The target was a YbjN domain-containing protein from Robiginitomaculum sp.

Target sequence: MNLEPKLEIDLETSSTWEDPLDEVEQFLSEEQIPFERPSETEIQFSVTGTWCEYPMWFRWLAGPALLQVGLGIDTRVPENRRSDVADLVVQINERLLVGHFDMWSGDRTLVFRHGQLFEAGQAIREPLIRKMSAAATEAAEYLVPALNFLLWSDKTVNQAVEAAMFDTVGEA

Starting minibinder: MIDAKELIKKMTLEQKRQFNILGRIYQSDDPEAKKIIKKALQNPSGRTEEALRLIEEAQKVLKKKFPHFFKEIEQ

A model of the two together, with the target as the first chain:
């Protein structure tokens, strides 16, 4: 009559994520950043940068178990400048440690993207969310002045990149 | 020629925001607006304070001549 052991059989721990974007919502709420959640797999928000406001998003792609951060540059590249801006993007991307910019062919806008893959059972944690958001905004802070110098001054791509990146990417 | 690195370092937050706005106006392809903006970056003295003054002056001229470029900002 001493013990009635409670038989607990832990057959399997779930490897699925319950709500992968919960940590994103918590991050945004703690920072008092308004956001919209247009779907179960996407959160949209804006971050105030030095140069402008940056539209941003997080997406969860369950198939590959991928958390993606994105940031849009609200600048339409003129058609006759597309090659110069593409060269600028390549040179900026060479110096980024995290993520990359692309130019969307449909509307010639620039978009930053970075993704983090997760293994089953791996937690999505708020410090990672902060780092992903910071990486996107830091990259935009380099691109925007370089893009402006390229588009409206007589600077070459190399000069525009050097002007924008010299103080912040001196270590690769 | 303007030292772009020094110019960026000396800009206040408001000046950086205005610099970006001028860049967006430049891509509108209006030839008069482009001429005004390009002229602001031609600073024979090479002095950063003069470059900042010329950029501010260009923004004032553009606000007066092309107020529609600034509608979104002045809501």
């Amino acid at each position: 009559m001493n013990l009635e052991p409670k038989l607990e059989i832990d057959l399997e721990t779930s490897s699925t994520w319950e709500d992968p974007l919960d940590e994103v919502e918590q991050f945004l709420s703690e920072e008092q950043i308004p956001f919209e959640r247009p779907s179960e797999t996407e959160i949209q928000f804006s971050v105030t940068g030095t140069w402008c406001e940056y539209p941003m998003w997080f997406r969860w792609l369950a198939g590959p178990a991928l958390l993606q951060v994105g940031l849009g540059i609200d600048t339409r590249v003129p058609e006759n400048r597309r090659s110069d801006v593409a060269d600028l993007v390549v040179q900026i991307n060479e110096r980024l440690l995290v993520g990359h910019f692309d130019m969307w062919s449909g509307d010639r806008t620039l978009v930053f993207r970075h993704g983090q893959l997760f293994e089953a059972g791996q937690a999505i944690r708020e410090p990672l969310i902060r780092k992903m958001s910071a990486a996107a905004t830091e990259a935009a802070e380099y691109l925007v002045p370089a893009l402006n110098f390229l588009l409206w001054s007589d600077k070459t791509v190399n000069q525009a990149v050097e002007a924008a990146m010299f103080d912040t990417v001196g270590e690769a | 020629m303007i030292d772009a690195k020094e110019l960026i370092k000396k800009m206040t937050l408001e000046q950086k925001r205005q610099f970006n706005i001028l860049g967006r106006i430049y891509q509108s392809d209006d030839p008069e607006a482009k001429k005004i903006i390009k002229k602001a970056l031609q600073n024979p003295s090479g002095r950063t304070e003069e470059a900042l003054r010329l950029i501010e002056e260009a923004q004032k001229v553009l606000k007066k001549k092309f107020p529609h470029f600034f509608k979104e900002i002045e809501q």

Nothing here was measured; every structure and every effect on binding is a prediction.

The first variant changed the binder's Leu7 to Arg in helix 1 and Leu22 to Tyr in helix 2. Neither leucine had an identifiable partner, because the starting design could not be placed reliably on the target. The pair was evaluated for its predicted effect on binding, and the call was unfavorable. The variant had no dependable binding mode either, so contacts offered no explanation. The starting design remained the reference, the best design so far.

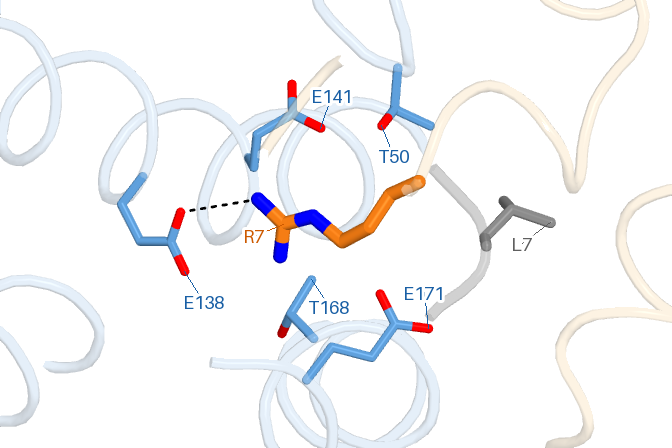
Leu7 to Arg, with the old binder overlaid on the new pose near target Thr50, Glu138 and Glu141; old side chains are gray, new ones orange and target residues blue. The close-ups each come from a single predicted structure, whose polar contacts are dashed; the text goes by what most predictions agree on, which may be fewer bonds.

The next variant changed Met1 to Ser at the binder's N terminus and Gln27 to Ile in helix 2, again with no established contacts to lose. The predicted outcome was a large gain of affinity. The binder now settled into a defined position, with Ile27 against the target's Thr75, Pro78 and Leu151, and Ser1 just brushing its Asp154 and Lys155. A branched hydrocarbon probably suited that largely nonpolar patch better than an amide, although the credit could not be divided between the changes. Both were carried into the new reference.

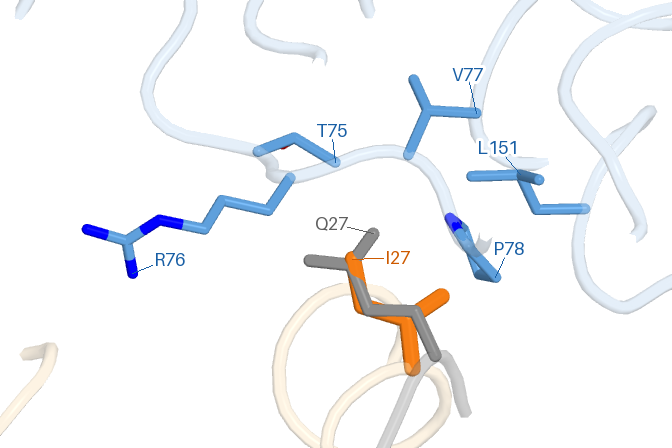
Gln27 to Ile, with target Thr75, Arg76, Val77, Pro78 and Leu151.

Gln42 to Val altered the binder loop after helix 3, where the glutamine hydrogen-bonded to the backbone of target Trp152 and rested on Ser153. Predicted binding strength was higher than for the reference. Valine gave up the hydrogen bond but stayed against Ser153. Perhaps a compact side chain fitted there at less cost than a long, flexible one that had to be held still to make its bond. Val42 was kept.

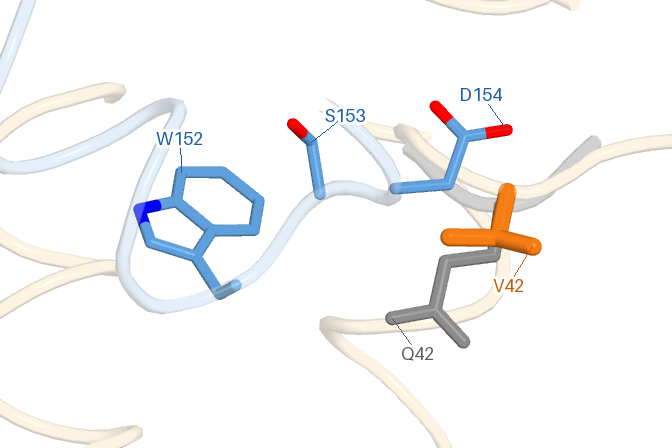
Gln42 to Val, with target Trp152, Ser153 and Asp154.

Ile27 to Gln was then combined with Lys34 to Val in binder helix 3. The isoleucine lay against target Thr75 and Pro78, while the lysine had no steady partner. The result was a worse binder, by prediction, and neither change was kept. Gln27 only grazed the target's Thr75, Arg76 and Leu151, Val34 made no lasting contact, and binder Leu41 came away from target Phe149. Poorer nonpolar packing at position 27 was the likelier cause, though an indirect effect of Val34 could not be excluded.

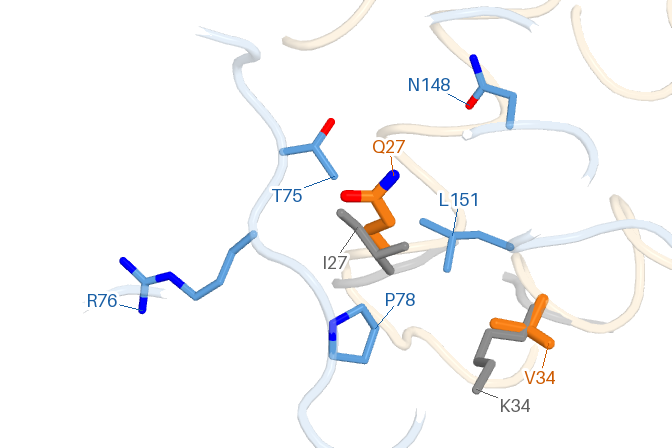
Ile27 to Gln and Lys34 to Val, with target Thr75, Arg76, Pro78, Asn148 and Leu151.

Another variant paired Ser1 to Met with Gly23 to Ala. In the reference, the binder's Ser1 hydrogen-bonded to target Lys155, and Gly23, in helix 2, lightly touched target Asn148 and Trp152. The computed effect on binding was strongly unfavorable, and the reference stood. The binder no longer had a reliable position. Methionine lacks serine's hydroxyl, and even a methyl group can be too much where a glycine lets two helices approach closely, so either change could have been responsible.

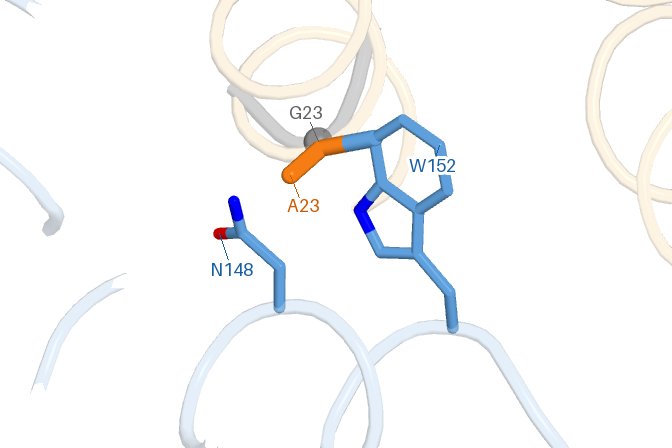
Gly23 to Ala, with target Asn148 and Trp152.

Leu22 to Phe changed a binder helix 2 residue that leaned on target Trp152. The prediction was a large loss of affinity, so the leucine stayed. No well-defined complex emerged. Aromatic rings often pair well with tryptophan, but this space presumably accommodated leucine's shape and not a broad, rigid ring. The earlier variant with tyrosine here was consistent with that, though it said little by itself.

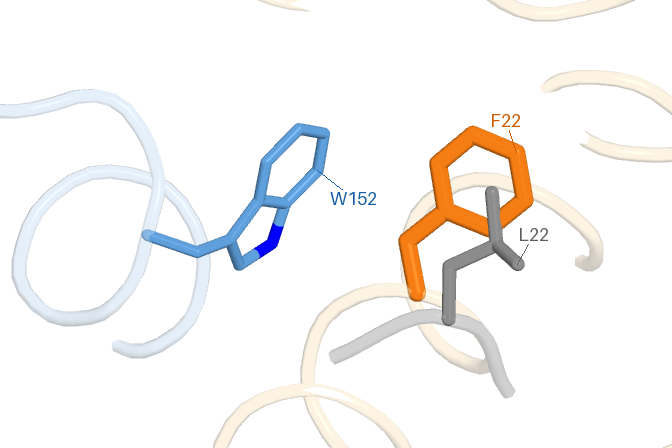
Leu22 to Phe, with target Trp152.

Lys9 to Arg in binder helix 1 came together with Ile37 to Val in helix 3. The lysine formed a salt bridge with target Asp167, and the isoleucine sat against target Trp152. Modelled binding was weaker than for the reference, and both changes were dropped. Arg9 kept the charge but found no steady partner, while Val37 still reached Trp152. The binder's Tyr26 and Ile27 picked up target Leu151, and its Val42 left target Ser153. The lost salt bridge, thinner cover over the tryptophan, or both may have accounted for the decline.

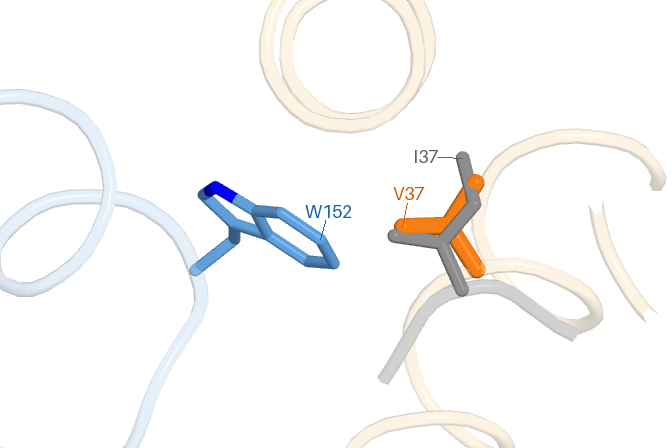
Ile37 to Val, with target Trp152.

Ile2 to Met fell in the binder's N-terminal loop, where the backbone hydrogen-bonded to target Lys155. It gave a much worse predicted binder and was discarded. The backbone bond survived and binder Ile27 gained target Leu151, but binder Leu41 lost target Phe149. The branched isoleucine may have helped organize the neighboring side chains, though these shifts hardly explained so large an effect.

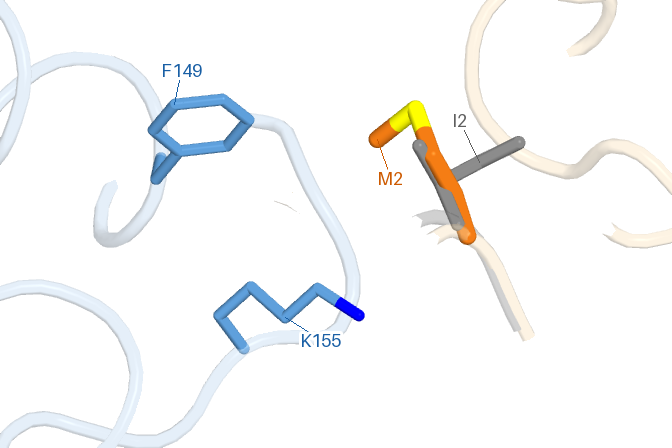
Ile2 to Met, with target Phe149 and Lys155.

Gln59 to Ser lay in binder helix 4, at a position with no steady contact with the target. Its predicted effect on binding was favorable, and it joined the reference. The serine made no lasting contact either. Elsewhere, binder Val42 gained target Asp154, and binder Glu72 settled against target Cys52 and hydrogen-bonded to the backbone of Glu53. The benefit was presumably indirect, perhaps through an adjustment in how the binder's helices sat together.

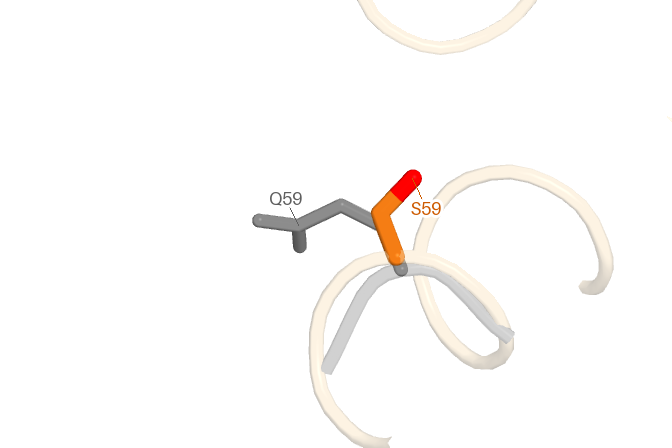
Gln59 to Ser, with no target residue near enough to draw.

The following variant changed Tyr26 to Leu in binder helix 2 and Glu72 to Leu in helix 5. The tyrosine rested on target Trp152, while the glutamate lay along target Cys52 and Glu53, bonding to the latter's backbone despite their like charges. The predicted outcome was a large loss of affinity, and the reference was unchanged. Leu26 still met Trp152, but Leu72 had no stable contact. Binder Ile27 gained target Leu151, whereas Ser1 lost its bond to target Lys155 and Leu41 left target Phe149 and Ser153. Removing the charge repulsion apparently did not make up for losing a hydrogen bond, an aromatic ring, or both.

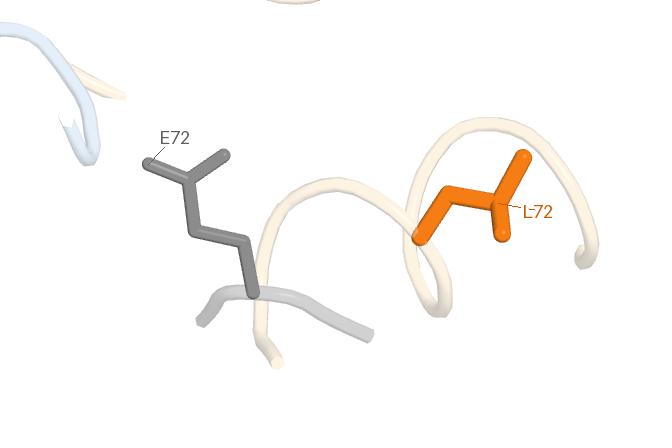
Glu72 to Leu, with the old binder overlaid on the new pose and no target residue near enough to draw.

Phe19 to Ile and Asn20 to Thr changed neighbors in binder helix 2. Phe19 nestled among the target's Trp51, Asn148, Phe149 and Trp152, and Asn20 touched its Trp51 and Val144 while hydrogen-bonding to Asn148. Computed binding strength fell far below that of the reference, so neither was adopted. The binder shifted, leaving Ile19 against target Trp51, Trp152 and Met165. Thr20 still bonded to Asn148, added a bond to the Trp51 backbone and touched Cys52. Binder Arg24 and Ile27 gained target Thr75 and Leu151, respectively, but the N terminus released target Lys155 and Leu7 left target Phe149. Isoleucine probably could not fill the aromatic pocket as the ring had, although the threonine may have contributed.

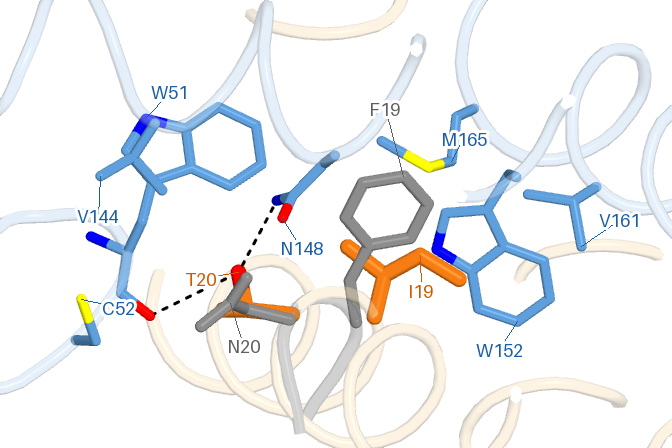
Phe19 to Ile and Asn20 to Thr, with the old binder overlaid on the new pose beside target Trp51, Cys52, Val144, Asn148, Trp152, Val161 and Met165.

Ala4 to Arg replaced a methyl group in binder helix 1 that sat against target Phe149. This made a much worse binder in the prediction, and the alanine stayed. The variant could not be positioned with any certainty. A long, charged side chain was probably too much for a snug nonpolar contact, particularly with the target's Lys155 nearby.

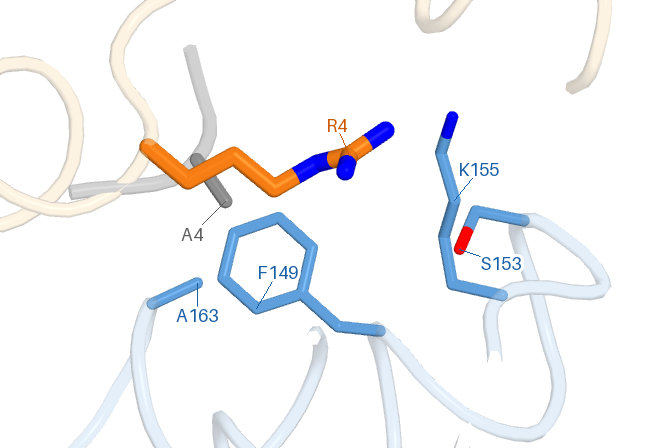
Ala4 to Arg, with target Phe149, Ser153, Lys155 and Ala163.

Leu22 to Ile was tried alongside Val42 to Ile. The binder's Leu22 contacted target Trp152, and its Val42 contacted target Ser153 and Asp154. The call on predicted binding was strongly unfavorable, and both were set aside. Ile22 stayed on Trp152, but Ile42 had no steady partner. Binder Ile27 gained target Leu151, while Leu41 lost target Phe149 and Glu72 lost its bond to target Glu53. Both changes were conservative, which suggested that exact shape mattered at one or both sites.

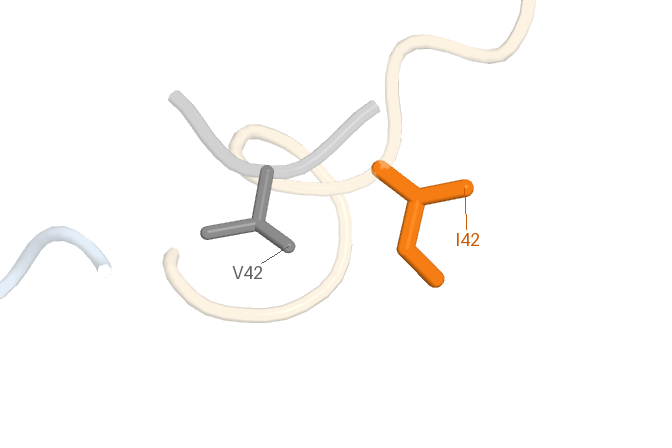
Val42 to Ile, with the old binder overlaid on the new pose and no target residue near enough to draw.

Met11 to Tyr affected the loop between binder helices 1 and 2, where the methionine lay against target Trp51. A large loss of affinity was predicted, and the reference was retained. No trustworthy binding mode remained. Methionine can bend around an indole ring, whereas the stiffer, bulkier tyrosine may have crowded it or disturbed the binder's own packing.

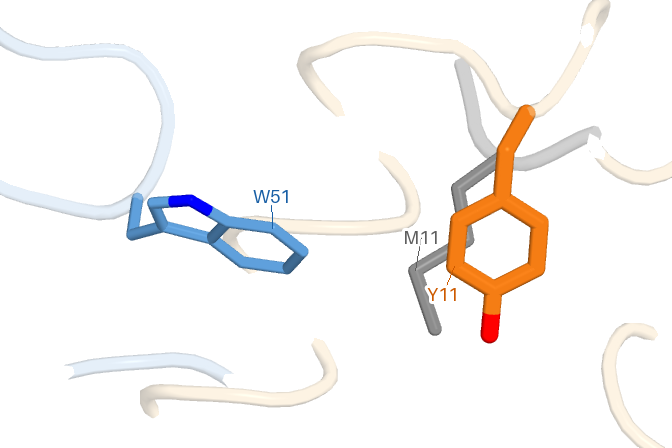
Met11 to Tyr, with the variant overlaid on the earlier design's pose beside target Trp51.

Asn20 to Val replaced the binder amide that hydrogen-bonded to target Asn148 and touched Trp51 and Val144. Binding was predicted to be weaker than for the reference, and the asparagine stayed. Val20 lay against the target's Trp51, Cys52 and Val144 but could not make the side-chain bond. The backbone of binder Phe19 bonded to Asn148 instead, while Arg24 lost its salt bridge to target Asp74 and Glu72 left target Cys52. Extra nonpolar contact seemed a poor exchange for the amide. Valine and the earlier threonine also share branching close to the backbone, which may have sat badly in this helix.

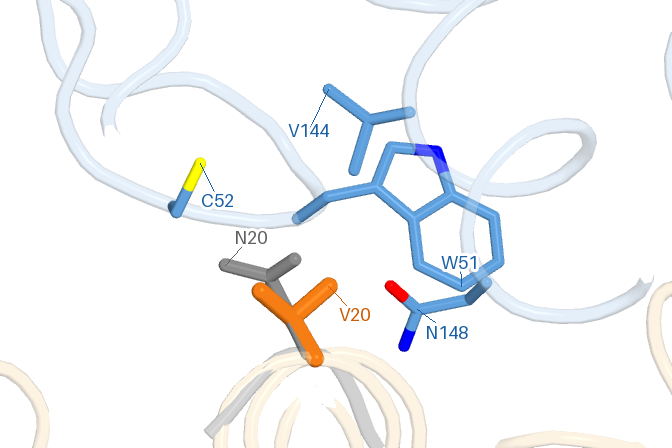
Asn20 to Val, with target Trp51, Cys52, Val144 and Asn148.

The best design overall therefore carried Met1 to Ser, Gln27 to Ile, Gln42 to Val and Gln59 to Ser. It had a confidently modelled interface and was predicted to bind far better than the starting design.

Final minibinder: SIDAKELIKKMTLEQKRQFNILGRIYISDDPEAKKIIKKALVNPSGRTEEALRLIEEASKVLKKKFPHFFKEIEQ

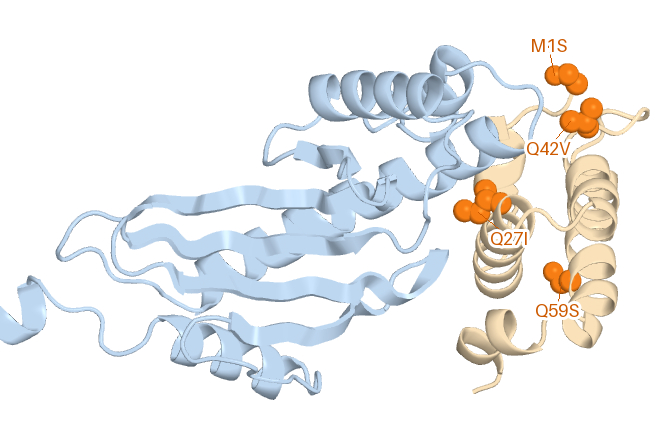
The final complex, with the target pale blue, the binder pale orange and the side chains that differ from the start as orange spheres.

Taken together, the predictions favored closely fitted nonpolar cover for the target's Trp51, Phe149 and Trp152. The binder's Phe19 touched all of these rings. Its Ala4, Leu7, Ile8 and Leu41 surrounded Phe149, a flexible Met11 lay on Trp51, and Leu22, Tyr26 and Ile37 joined Leu41 on Trp152. Toward the edges, the preferred binder residues were a nonpolar Ile27 for target Thr75 and Pro78, and a compact Val42 for target Ser153 and Asp154.

The favored design surrounded this core with polar links: binder Asn20 to target Asn148, Arg24 to Asp74, Ser1 and the Ile2 backbone to Lys155, Arg17 to the backbone of Gly49 and Thr50, and Glu72 to the backbone of Glu53. Of these side-chain links, only that of Asn20 was tested by a single change. Ser59 was preferred without contacting the target.

The predictions argued against a bulky, charged residue at binder position 4, aromatic rings at 11 and 22, methionine at 2 and valine at 20. Less certainly, since these changes came in pairs, they also argued against enlarging Gly23 or Val42 and against giving up the rings of Phe19 and Tyr26.